Side-chain replacements in a minibinder for CheW

The target is the chemotaxis protein CheW from Pseudomonadota: MAAASLLDKPAAGGLYLLFRLGEDRYALDVHEVVEVLPLRRLKQVPEAPEWVAGVFQHRGRMVPVLDMSRRVLKRPAHVRNSTRLVLVRFDARQGDASPVLGLVLEQATDTLRLPSAAFRPSGLEAGQPGYLGPVQQDVEGLVQRIEVASLLDDALRALLFQPVEQG

The starting binder has 73 residues: NNDDDTYEIVELVIEGFDVKIIILTSKEGKVKYLVFVKDQEDPERFDFFYINEKISMDEVLEIVRKAIEKLKQ

Backbone model:
Amino acid sequence: MAAASLLDKPAAGGLYLLFRLGEDRYALDVHEVVEVLPLRRLKQVPEAPEWVAGVFQHRGRMVPVLDMSRRVLKRPAHVRNSTRLVLVRFDARQGDASPVLGLVLEQATDTLRLPSAAFRPSGLEAGQPGYLGPVQQDVEGLVQRIEVASLLDDALRALLFQPVEQG
Amino acid sequence: NNDDDTYEIVELVIEGFDVKIIILTSKEGKVKYLVFVKDQEDPERFDFFYINEKISMDEVLEIVRKAIEKLKQ
């Protein structure tokens, strides 16, 4: 028996949800996805940036929602059949206890296996928000990973996950 | 965390639709499904949904067939 052939496993690949902002492709690790919901009316959050689309109650929790097209492209997400409200856990340190964050993502129509070890720094980190993570190239061009843990700084986490009426 | 979960992908063609079912199993044995359904000839005929319970693959496929029927309308 050729025991050496057991060392030639296919490269470990992560599974990623693809979406687009404009012409650029982005990747979100599918293990961070909790649920996919239809768009719904949201309560506005005073003092939040414009790209915070609002909050809604889901399964007994308040879930803040970010419009990623408004955040990155400065225009609202197009409401199309390929646009989805994707709920994610964003705090890996808390595991299943992580708060849930909603993302409005355009063209969220497929997944792709990408070798996780092939992601490299983009070279643009000084000019990009922290949630725009490392990149890799496939046959269709660049794909950039979204770092969900960097979507909210501490001030925004406090604002969005603590209601103002809380005593 | 990728270290805590595993996944399996089932890819099928049903009635002219590409179907992708992603089966996510947590360390605790909880099972979730992410399901993509796309018409091979009309990309606007598309659905993406989530099943948050452990059910049989036959039951998942019944849900998929209903989604396809709805998209054909």
């Amino acid at each position: 028996m050729a025991a050496a052939s057991l060392l030639d496993k296919p490269a470990a690949g992560g599974l990623y949800l693809l979406f687009r902002l404009g012409e650029d492709r982005y990747a979100l690790d599918v293990h961070e996805v909790v649920e996919v919901l239809p768009l719904r009316r949201l309560k506005q959050v005073p003092e939040a940036p414009e790209w915070v689309a609002g909050v809604f109650q889901h399964r007994g929790r308040m879930v803040p929602v970010l419009d990623m097209s408004r955040r990155v492209l400065k225009r609202p997400a197009h409401v199309r059949n390929s646009t989805r409200l994707v709920l994610v856990r964003f705090d890996a340190r808390q595991g299943d206890a992580s708060p849930v964050l909603g993302l409005v993502l355009e063209q969220a129509t497929d997944t792709l296996r990408l070798p996780s070890a092939a992601f490299r720094p983009s070279g643009l980190e000084a000019g990009q928000p922290g949630y725009l993570g490392p990149v890799q190239q496939d046959v269709e061009g660049l794909v950039q990973r979204i770092e969900v843990a960097s979507l909210l700084d501490d001030a925004l986490r406090a604002l969005l996950f603590q209601p103002v009426e809380q005593g | 965390n990728n270290d805590d979960d595993t996944y399996e992908i089932v890819e099928l063609v049903i009635e002219g639709f590409d179907v992708k079912i992603i089966i996510l199993t947590s360390k605790e044995g909880k099972v979730k499904y992410l399901v993509f359904v796309k018409d091979q000839e009309d990309p606007e005929r598309f659905d993406f949904f989530y099943i948050n319970e452990k059910i049989s693959m036959d039951e998942v496929l019944e849900i998929v067939r209903k989604a396809i029927e709805k998209l054909k309308q």

The binder lays four strands against a site that combines CheW's hydrophobic Leu15, Leu17, Val30 and Val36 with its charged Arg84, Asp110 and Arg113. Every structure and every effect on binding described here is a computer prediction, not a measurement. Each mutant is made from, and compared with, the best design so far, called the template.

Binder Phe46, on the fourth strand, rests against CheW's Arg84 and Thr109, and its backbone hydrogen-bonds to CheW's Asn81. Does Phe46→Ser compromise binding relative to the template? Yes, predicted binding is weaker. The mutant has no reliable placement on the target, probably because serine is too small and polar to cover the surface under the ring.

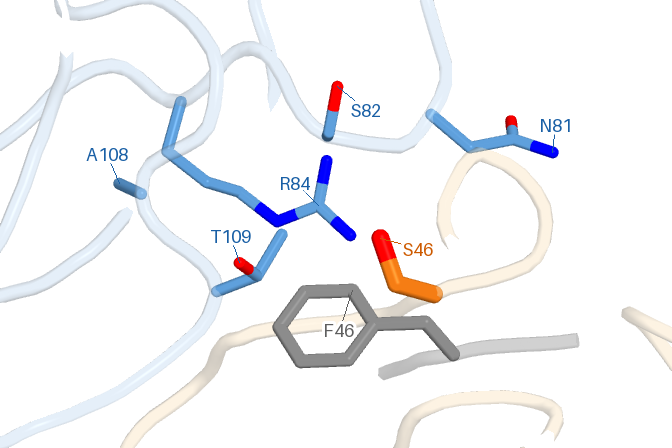
Phe46→Ser beside CheW's Asn81, Arg84 and Thr109, with the old side chain gray, the new one orange and target residues blue. These views use one predicted model apiece and draw its polar contacts as dashes; the text follows the consensus of the predictions, so the two can differ.

Binder Thr6, on the first strand, only grazes CheW's His31. True or false: Thr6→Glu makes a weaker binder. False; its computed binding barely shifts. Glutamate finds no lasting partner, and threonine seems to have had little to lose in this template.

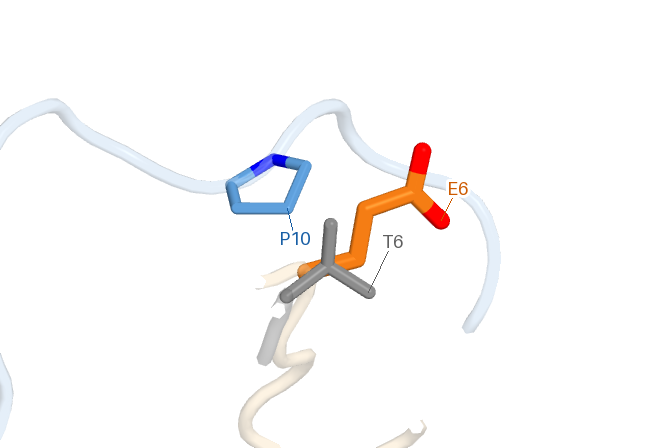
Thr6→Glu near CheW's Pro10, with the old binder laid onto the new pose.

Next door, binder Asp5 lies against CheW's His31. Does the Asp5→Tyr mutant gain or lose affinity? It gains a great deal of predicted affinity and becomes the template. Tyr5 touches CheW's Gly13, Val30 and His31, and hydrogen-bonds to the target's Asp29 and to the backbone at Gly14 and Leu15. Its own backbone pairs with that of CheW's Gly13, while binder Thr6 now meets CheW's Ala11. Tyrosine likely suits this spot by offering both a ring to bury and a hydroxyl to bond, while removing a negative charge near the target's Asp29.

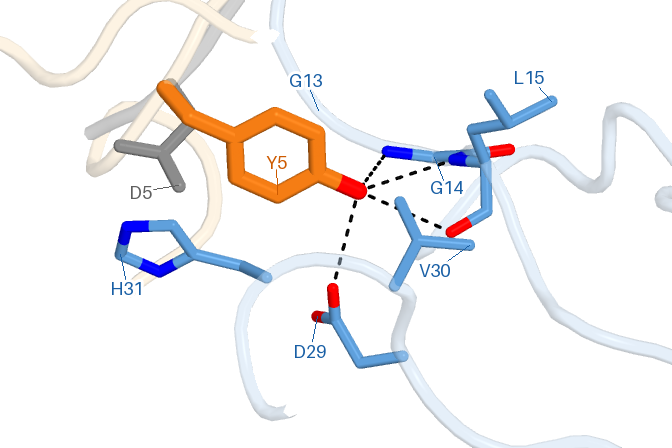
Asp5→Tyr among CheW's Gly13, Gly14, Leu15, Asp29, Val30 and His31, with the old binder laid onto the new pose.

On the second strand, binder Lys20 forms a salt bridge with CheW's Asp110 and a hydrogen bond with its Thr111. Does Lys20→Ser compromise binding? Yes, the predicted loss is large, and no dependable bound arrangement emerges. Serine has neither the charge nor the reach of lysine, so it presumably cannot keep these links.

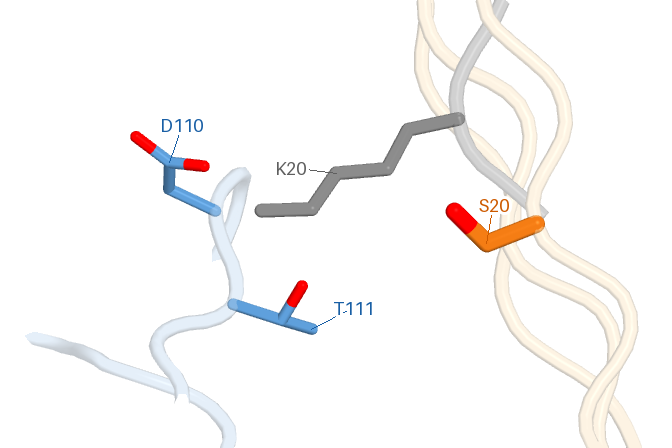
Lys20→Ser beside CheW's Asp110 and Thr111.

Binder Ile23, on the same strand, makes no consistent contact with CheW. True or false: Ile23→Trp weakens binding. True, the mutant is predicted to be much weaker. Tryptophan does not engage the target either, yet binder Tyr5 loses its hydrogen bonds to CheW's Gly13, Gly14 and Asp29. The bulky ring may disturb the binder's own packing and so shift the first strand.

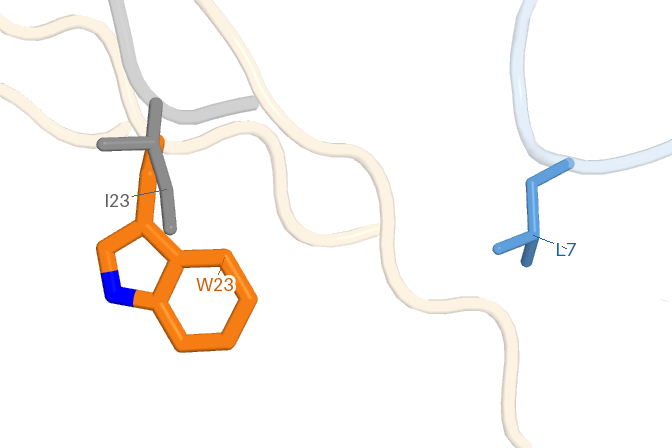
Ile23→Trp shown with CheW's Leu7.

Binder Asn2, in the opening loop, brushes CheW's Ala12, Gly13 and Ser116. Tell me whether the Asn2→His mutant gains or loses affinity. It loses affinity in the prediction. Histidine only skims CheW's Asp29, binder Tyr5 gives up its bonds to the target's Gly13 and Gly14, and binder Thr6 leaves the target's Ala11. The smaller asparagine may help this end of the binder sit along CheW's loop.

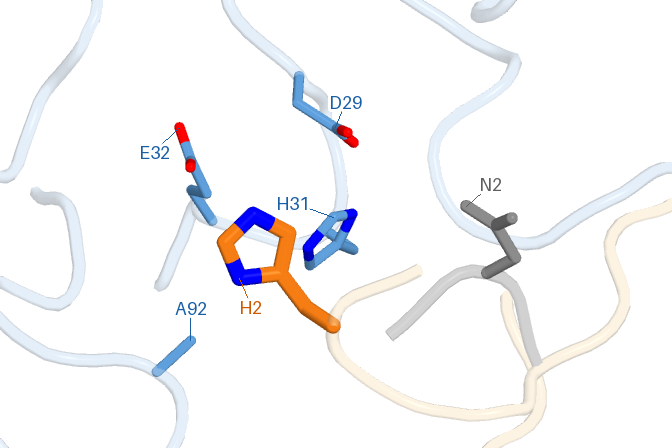
Asn2→His near CheW's Asp29, His31 and Glu32, with the old binder laid onto the new pose.

In the current template, binder Thr6 nestles against CheW's Ala11 and Ala12. Does Thr6→Asn compromise binding? Yes, modelled binding declines. Asparagine holds no steady contact, and binder Tyr5 loses its hold on CheW's Gly13 and Gly14. Threonine's branched, strand-favoring side chain plausibly suits the two alanines. It lacked those contacts before Tyr5 arrived, which may be why glutamate was tolerated then.

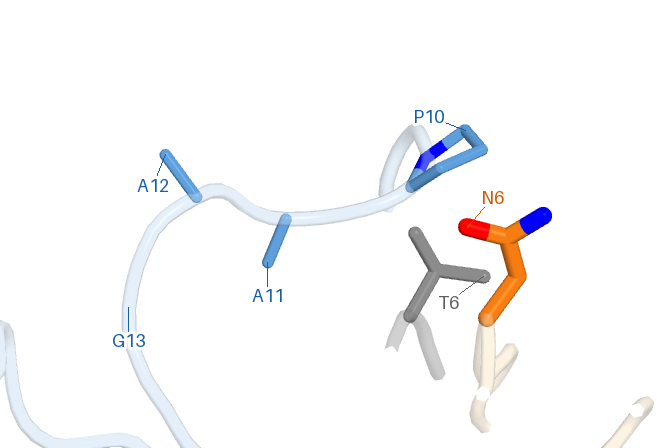
Thr6→Asn beside CheW's Pro10, Ala11, Ala12 and Gly13.

Binder Ile22, on the second strand, presses against CheW's Leu15 and Thr111. True or false: Ile22→Val makes a weaker binder. False, it is predicted to be a much stronger one, and the replacement enters the template. Valine, one carbon smaller, keeps the contact with CheW's Leu15 and drops the one with Thr111. The surfaces may settle together more easily, but the contacts alone do not explain so large a gain.

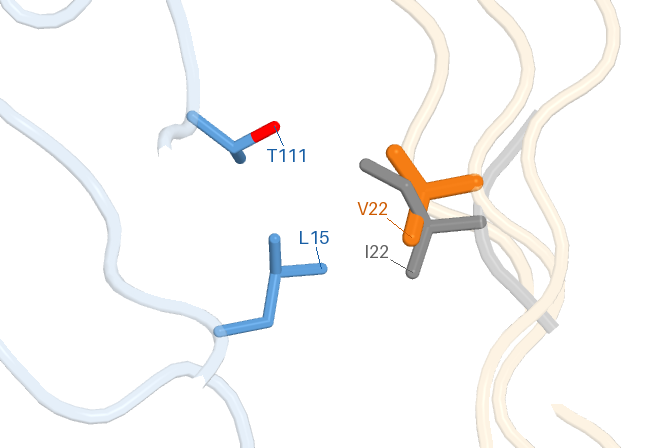
Ile22→Val beside CheW's Leu15 and Thr111.

From the third strand, binder Phe36 covers CheW's Leu17, Thr109, Asp110 and Thr111. Does the Phe36→Asp mutant gain or lose affinity? Its computed affinity falls sharply, and its position on CheW becomes uncertain. The likely cost is twofold: a broad nonpolar surface disappears, and a negative charge arrives beside the target's Asp110.

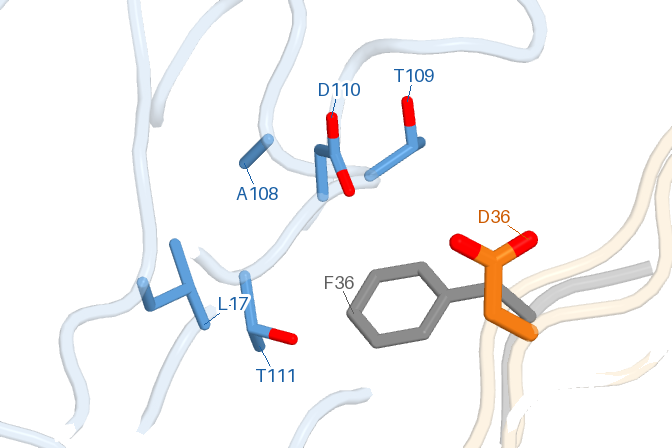
Phe36→Asp among CheW's Leu17, Thr109, Asp110 and Thr111.

Binder Ile9, on the first strand, touched CheW's Leu15 in the starting design but has no regular partner in the template. Does Ile9→Thr compromise binding? Yes, severely, according to the prediction, which yields no well-defined complex. Direct contacts do not account for this, though isoleucine may supply hydrophobic support for the binder residues around it.

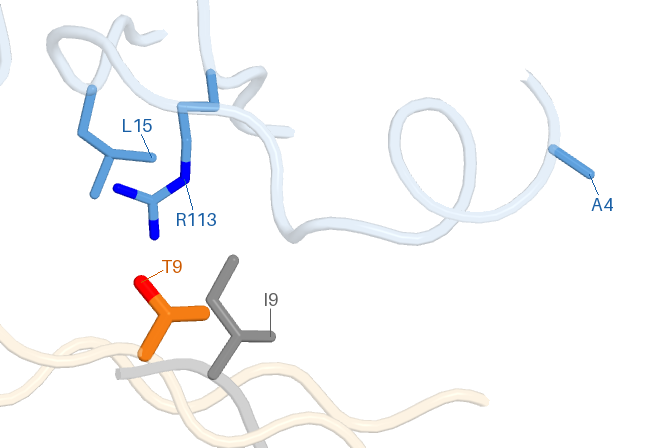
Ile9→Thr shown with CheW's Ala4, Leu15 and Arg113.

On the same strand, binder Tyr7 pairs backbones with CheW's Ala11 and leans on both that residue and the target's Leu15. True or false: Tyr7→Gln weakens binding. True, the mutant is expected to be far weaker, and it cannot be placed with confidence. Glutamine could make the same backbone bond, which suggests that the aromatic ring is what matters.

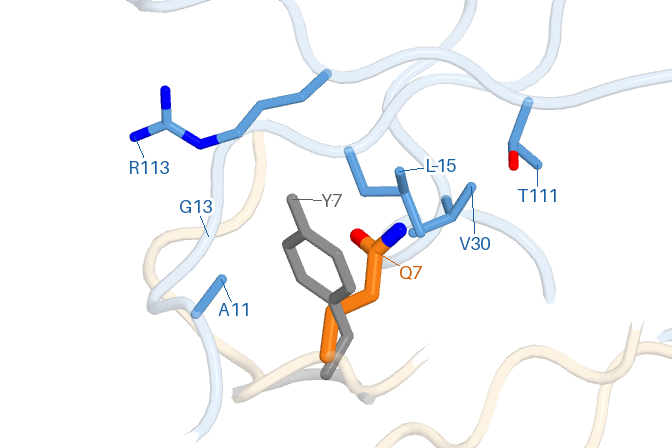
Tyr7→Gln near CheW's Ala11, Leu15 and Arg113, with the mutant laid onto the earlier design's pose.

Binder Tyr50, on the fourth strand, lies across CheW's Val34, Glu35 and Val36 and hydrogen-bonds to the target backbone at Val33 and Val34. Tell me whether the Tyr50→Thr mutant gains or loses affinity. It gains greatly in predicted affinity and is carried forward as the template. Threonine touches CheW's Glu35 and Val36 and bonds to the latter's backbone. Binder Lys32 now contacts CheW's Val34 and takes over the backbone bonds to Val33 and Val34. Removing the ring apparently lets two side chains engage this stretch of the target.

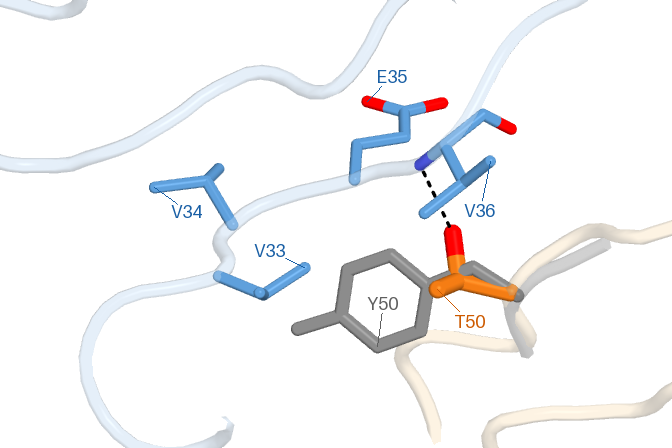
Tyr50→Thr along CheW's Val33, Val34, Glu35 and Val36.

Binder Thr50 now sits on CheW's Glu35 and Val36. Does Thr50→Arg compromise binding relative to the template? Yes, modelled binding drops steeply, leaving no trustworthy pose. Although arginine could in principle pair with the target's Glu35, its long, flexible, charged side chain probably cannot reproduce threonine's close backbone bond, and it may repel binder Lys32.

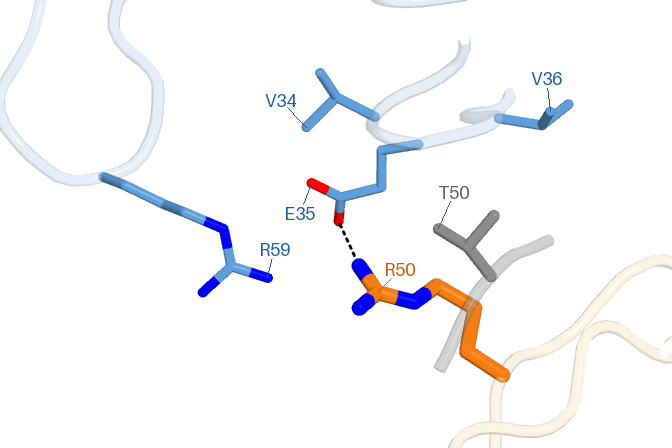
Thr50→Arg near CheW's Val34, Glu35, Val36 and Arg59.

Binder Phe48, also on the fourth strand, fits among CheW's Leu17, Val36, Arg84 and Ala108, with its backbone hydrogen-bonded to that arginine. True or false: Phe48→Trp makes a weaker binder. True, and by a wide predicted margin. Tryptophan touches the same residues plus CheW's Val86, and binder Phe46 gains a backbone bond to CheW's Asn81, but the bond to the target's Arg84 is gone. The larger ring may overfill the pocket despite its extra contact.

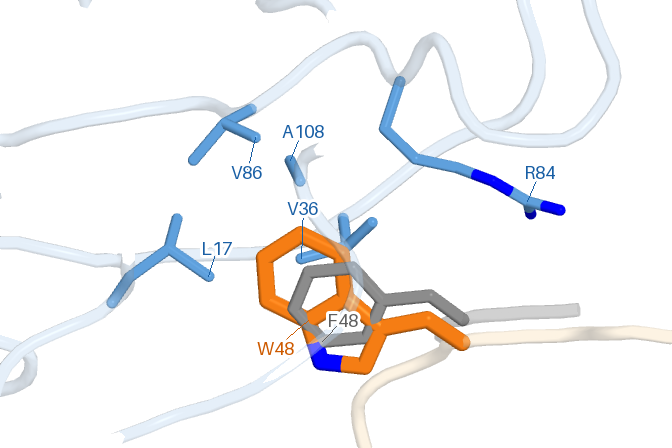
Phe48→Trp among CheW's Leu17, Val36, Arg84, Val86 and Ala108.

Binder Lys38, on the third strand, has no persistent contact with the target. Does the Lys38→Asn mutant gain or lose affinity? Neither; computed affinity is essentially unchanged, and the template keeps lysine. Asparagine also stays unengaged, so the charge here seems to matter little.

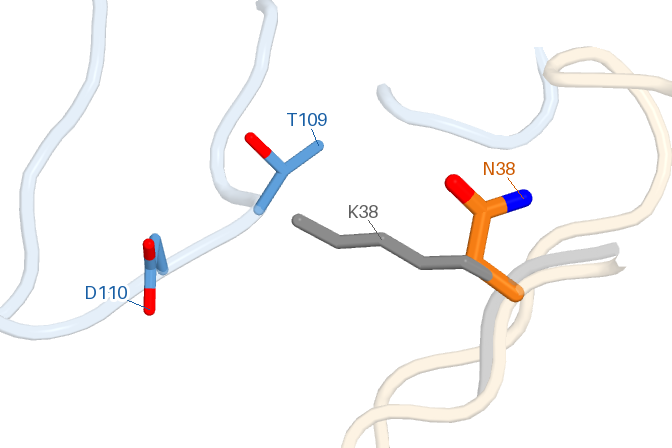
Lys38→Asn shown with CheW's Thr109 and Asp110.

Binder Phe48 still occupies the pocket formed by CheW's Leu17, Val36, Arg84 and Ala108. Does Phe48→Leu compromise binding? No, in the prediction it roughly matches the template, which stays as it is. Leucine keeps the backbone bond and the pocket contacts except CheW's Leu17. Elsewhere, binder Lys20 loses its bond to the backbone of CheW's Thr111, and binder Lys32 and Leu34 stop packing against CheW's Val34 and Val30, respectively. The pocket appears to accept a smaller hydrophobic group more readily than a larger one.

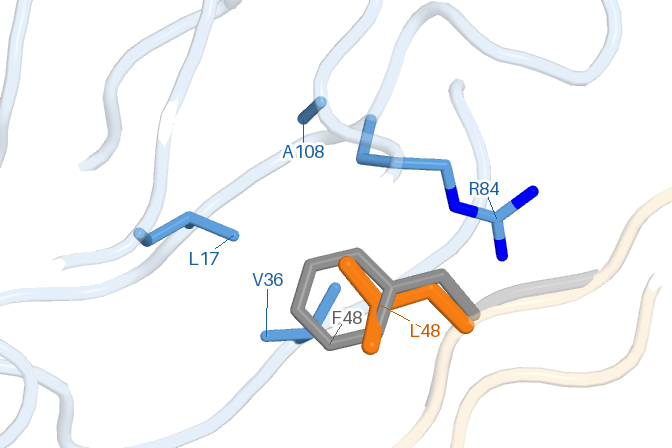
Phe48→Leu among CheW's Leu17, Val36, Arg84 and Ala108.

Binder Val10, on the first strand, touches CheW's Leu6. True or false: Val10→Tyr weakens binding. False; predicted binding hardly moves, and valine is retained. Tyrosine meets the same leucine, suggesting that the added bulk is accommodated but finds nothing more to hold.

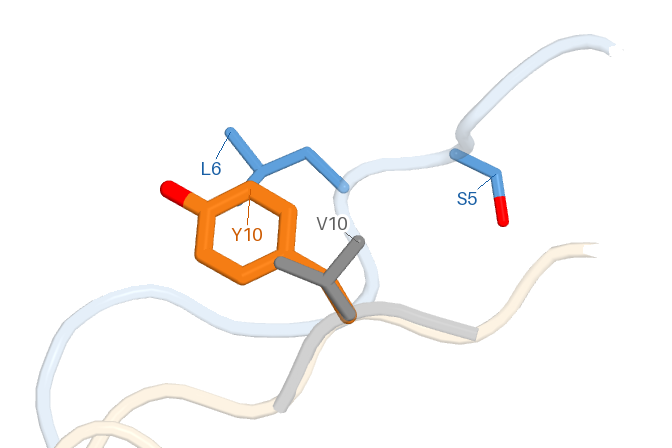
Val10→Tyr beside CheW's Ser5 and Leu6.

The best design overall carries Asp5→Tyr, Ile22→Val and Tyr50→Thr, and is predicted to bind far better than the start, with a confidently modelled interface: NNDDYTYEIVELVIEGFDVKIVILTSKEGKVKYLVFVKDQEDPERFDFFTINEKISMDEVLEIVRKAIEKLKQ

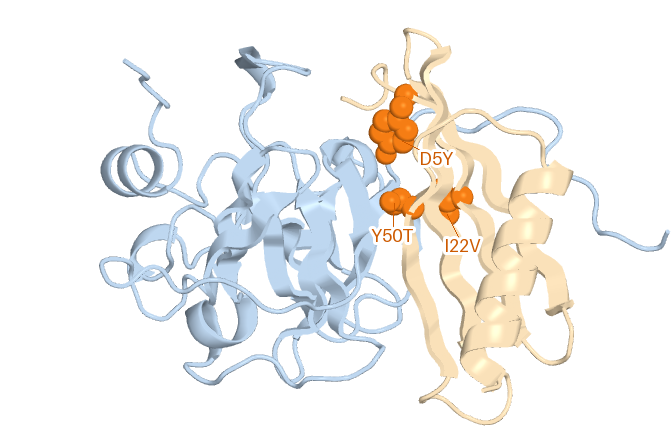
The final complex, with CheW pale blue, the binder pale orange and the side chains that differ from the start as orange spheres.

Taken together, the predictions favor a binder with aromatic residues at positions 36 and 46, and phenylalanine or leucine at 48, over the CheW surface around Leu17, Arg84 and Thr109. They favor binder tyrosines at 5 and 7, supported by Asn2 and Thr6, along the target's stretch from Ala11 to Leu15. Binder Lys20 supplies the positive charge for CheW's Asp110. Compact side chains do best at two binder positions: valine at 22, and threonine at 50, where it shares the target's backbone with binder Lys32.

Binder positions 10 and 38 tolerate the replacements tried. The predictions argue against trading the rings at 7, 36 or 46 for polar side chains, shortening Lys20 to serine, or placing tryptophan at 48 or arginine at 50. They also favor keeping the binder's isoleucines at 9 and 23, even though neither steadily touches CheW in the final design.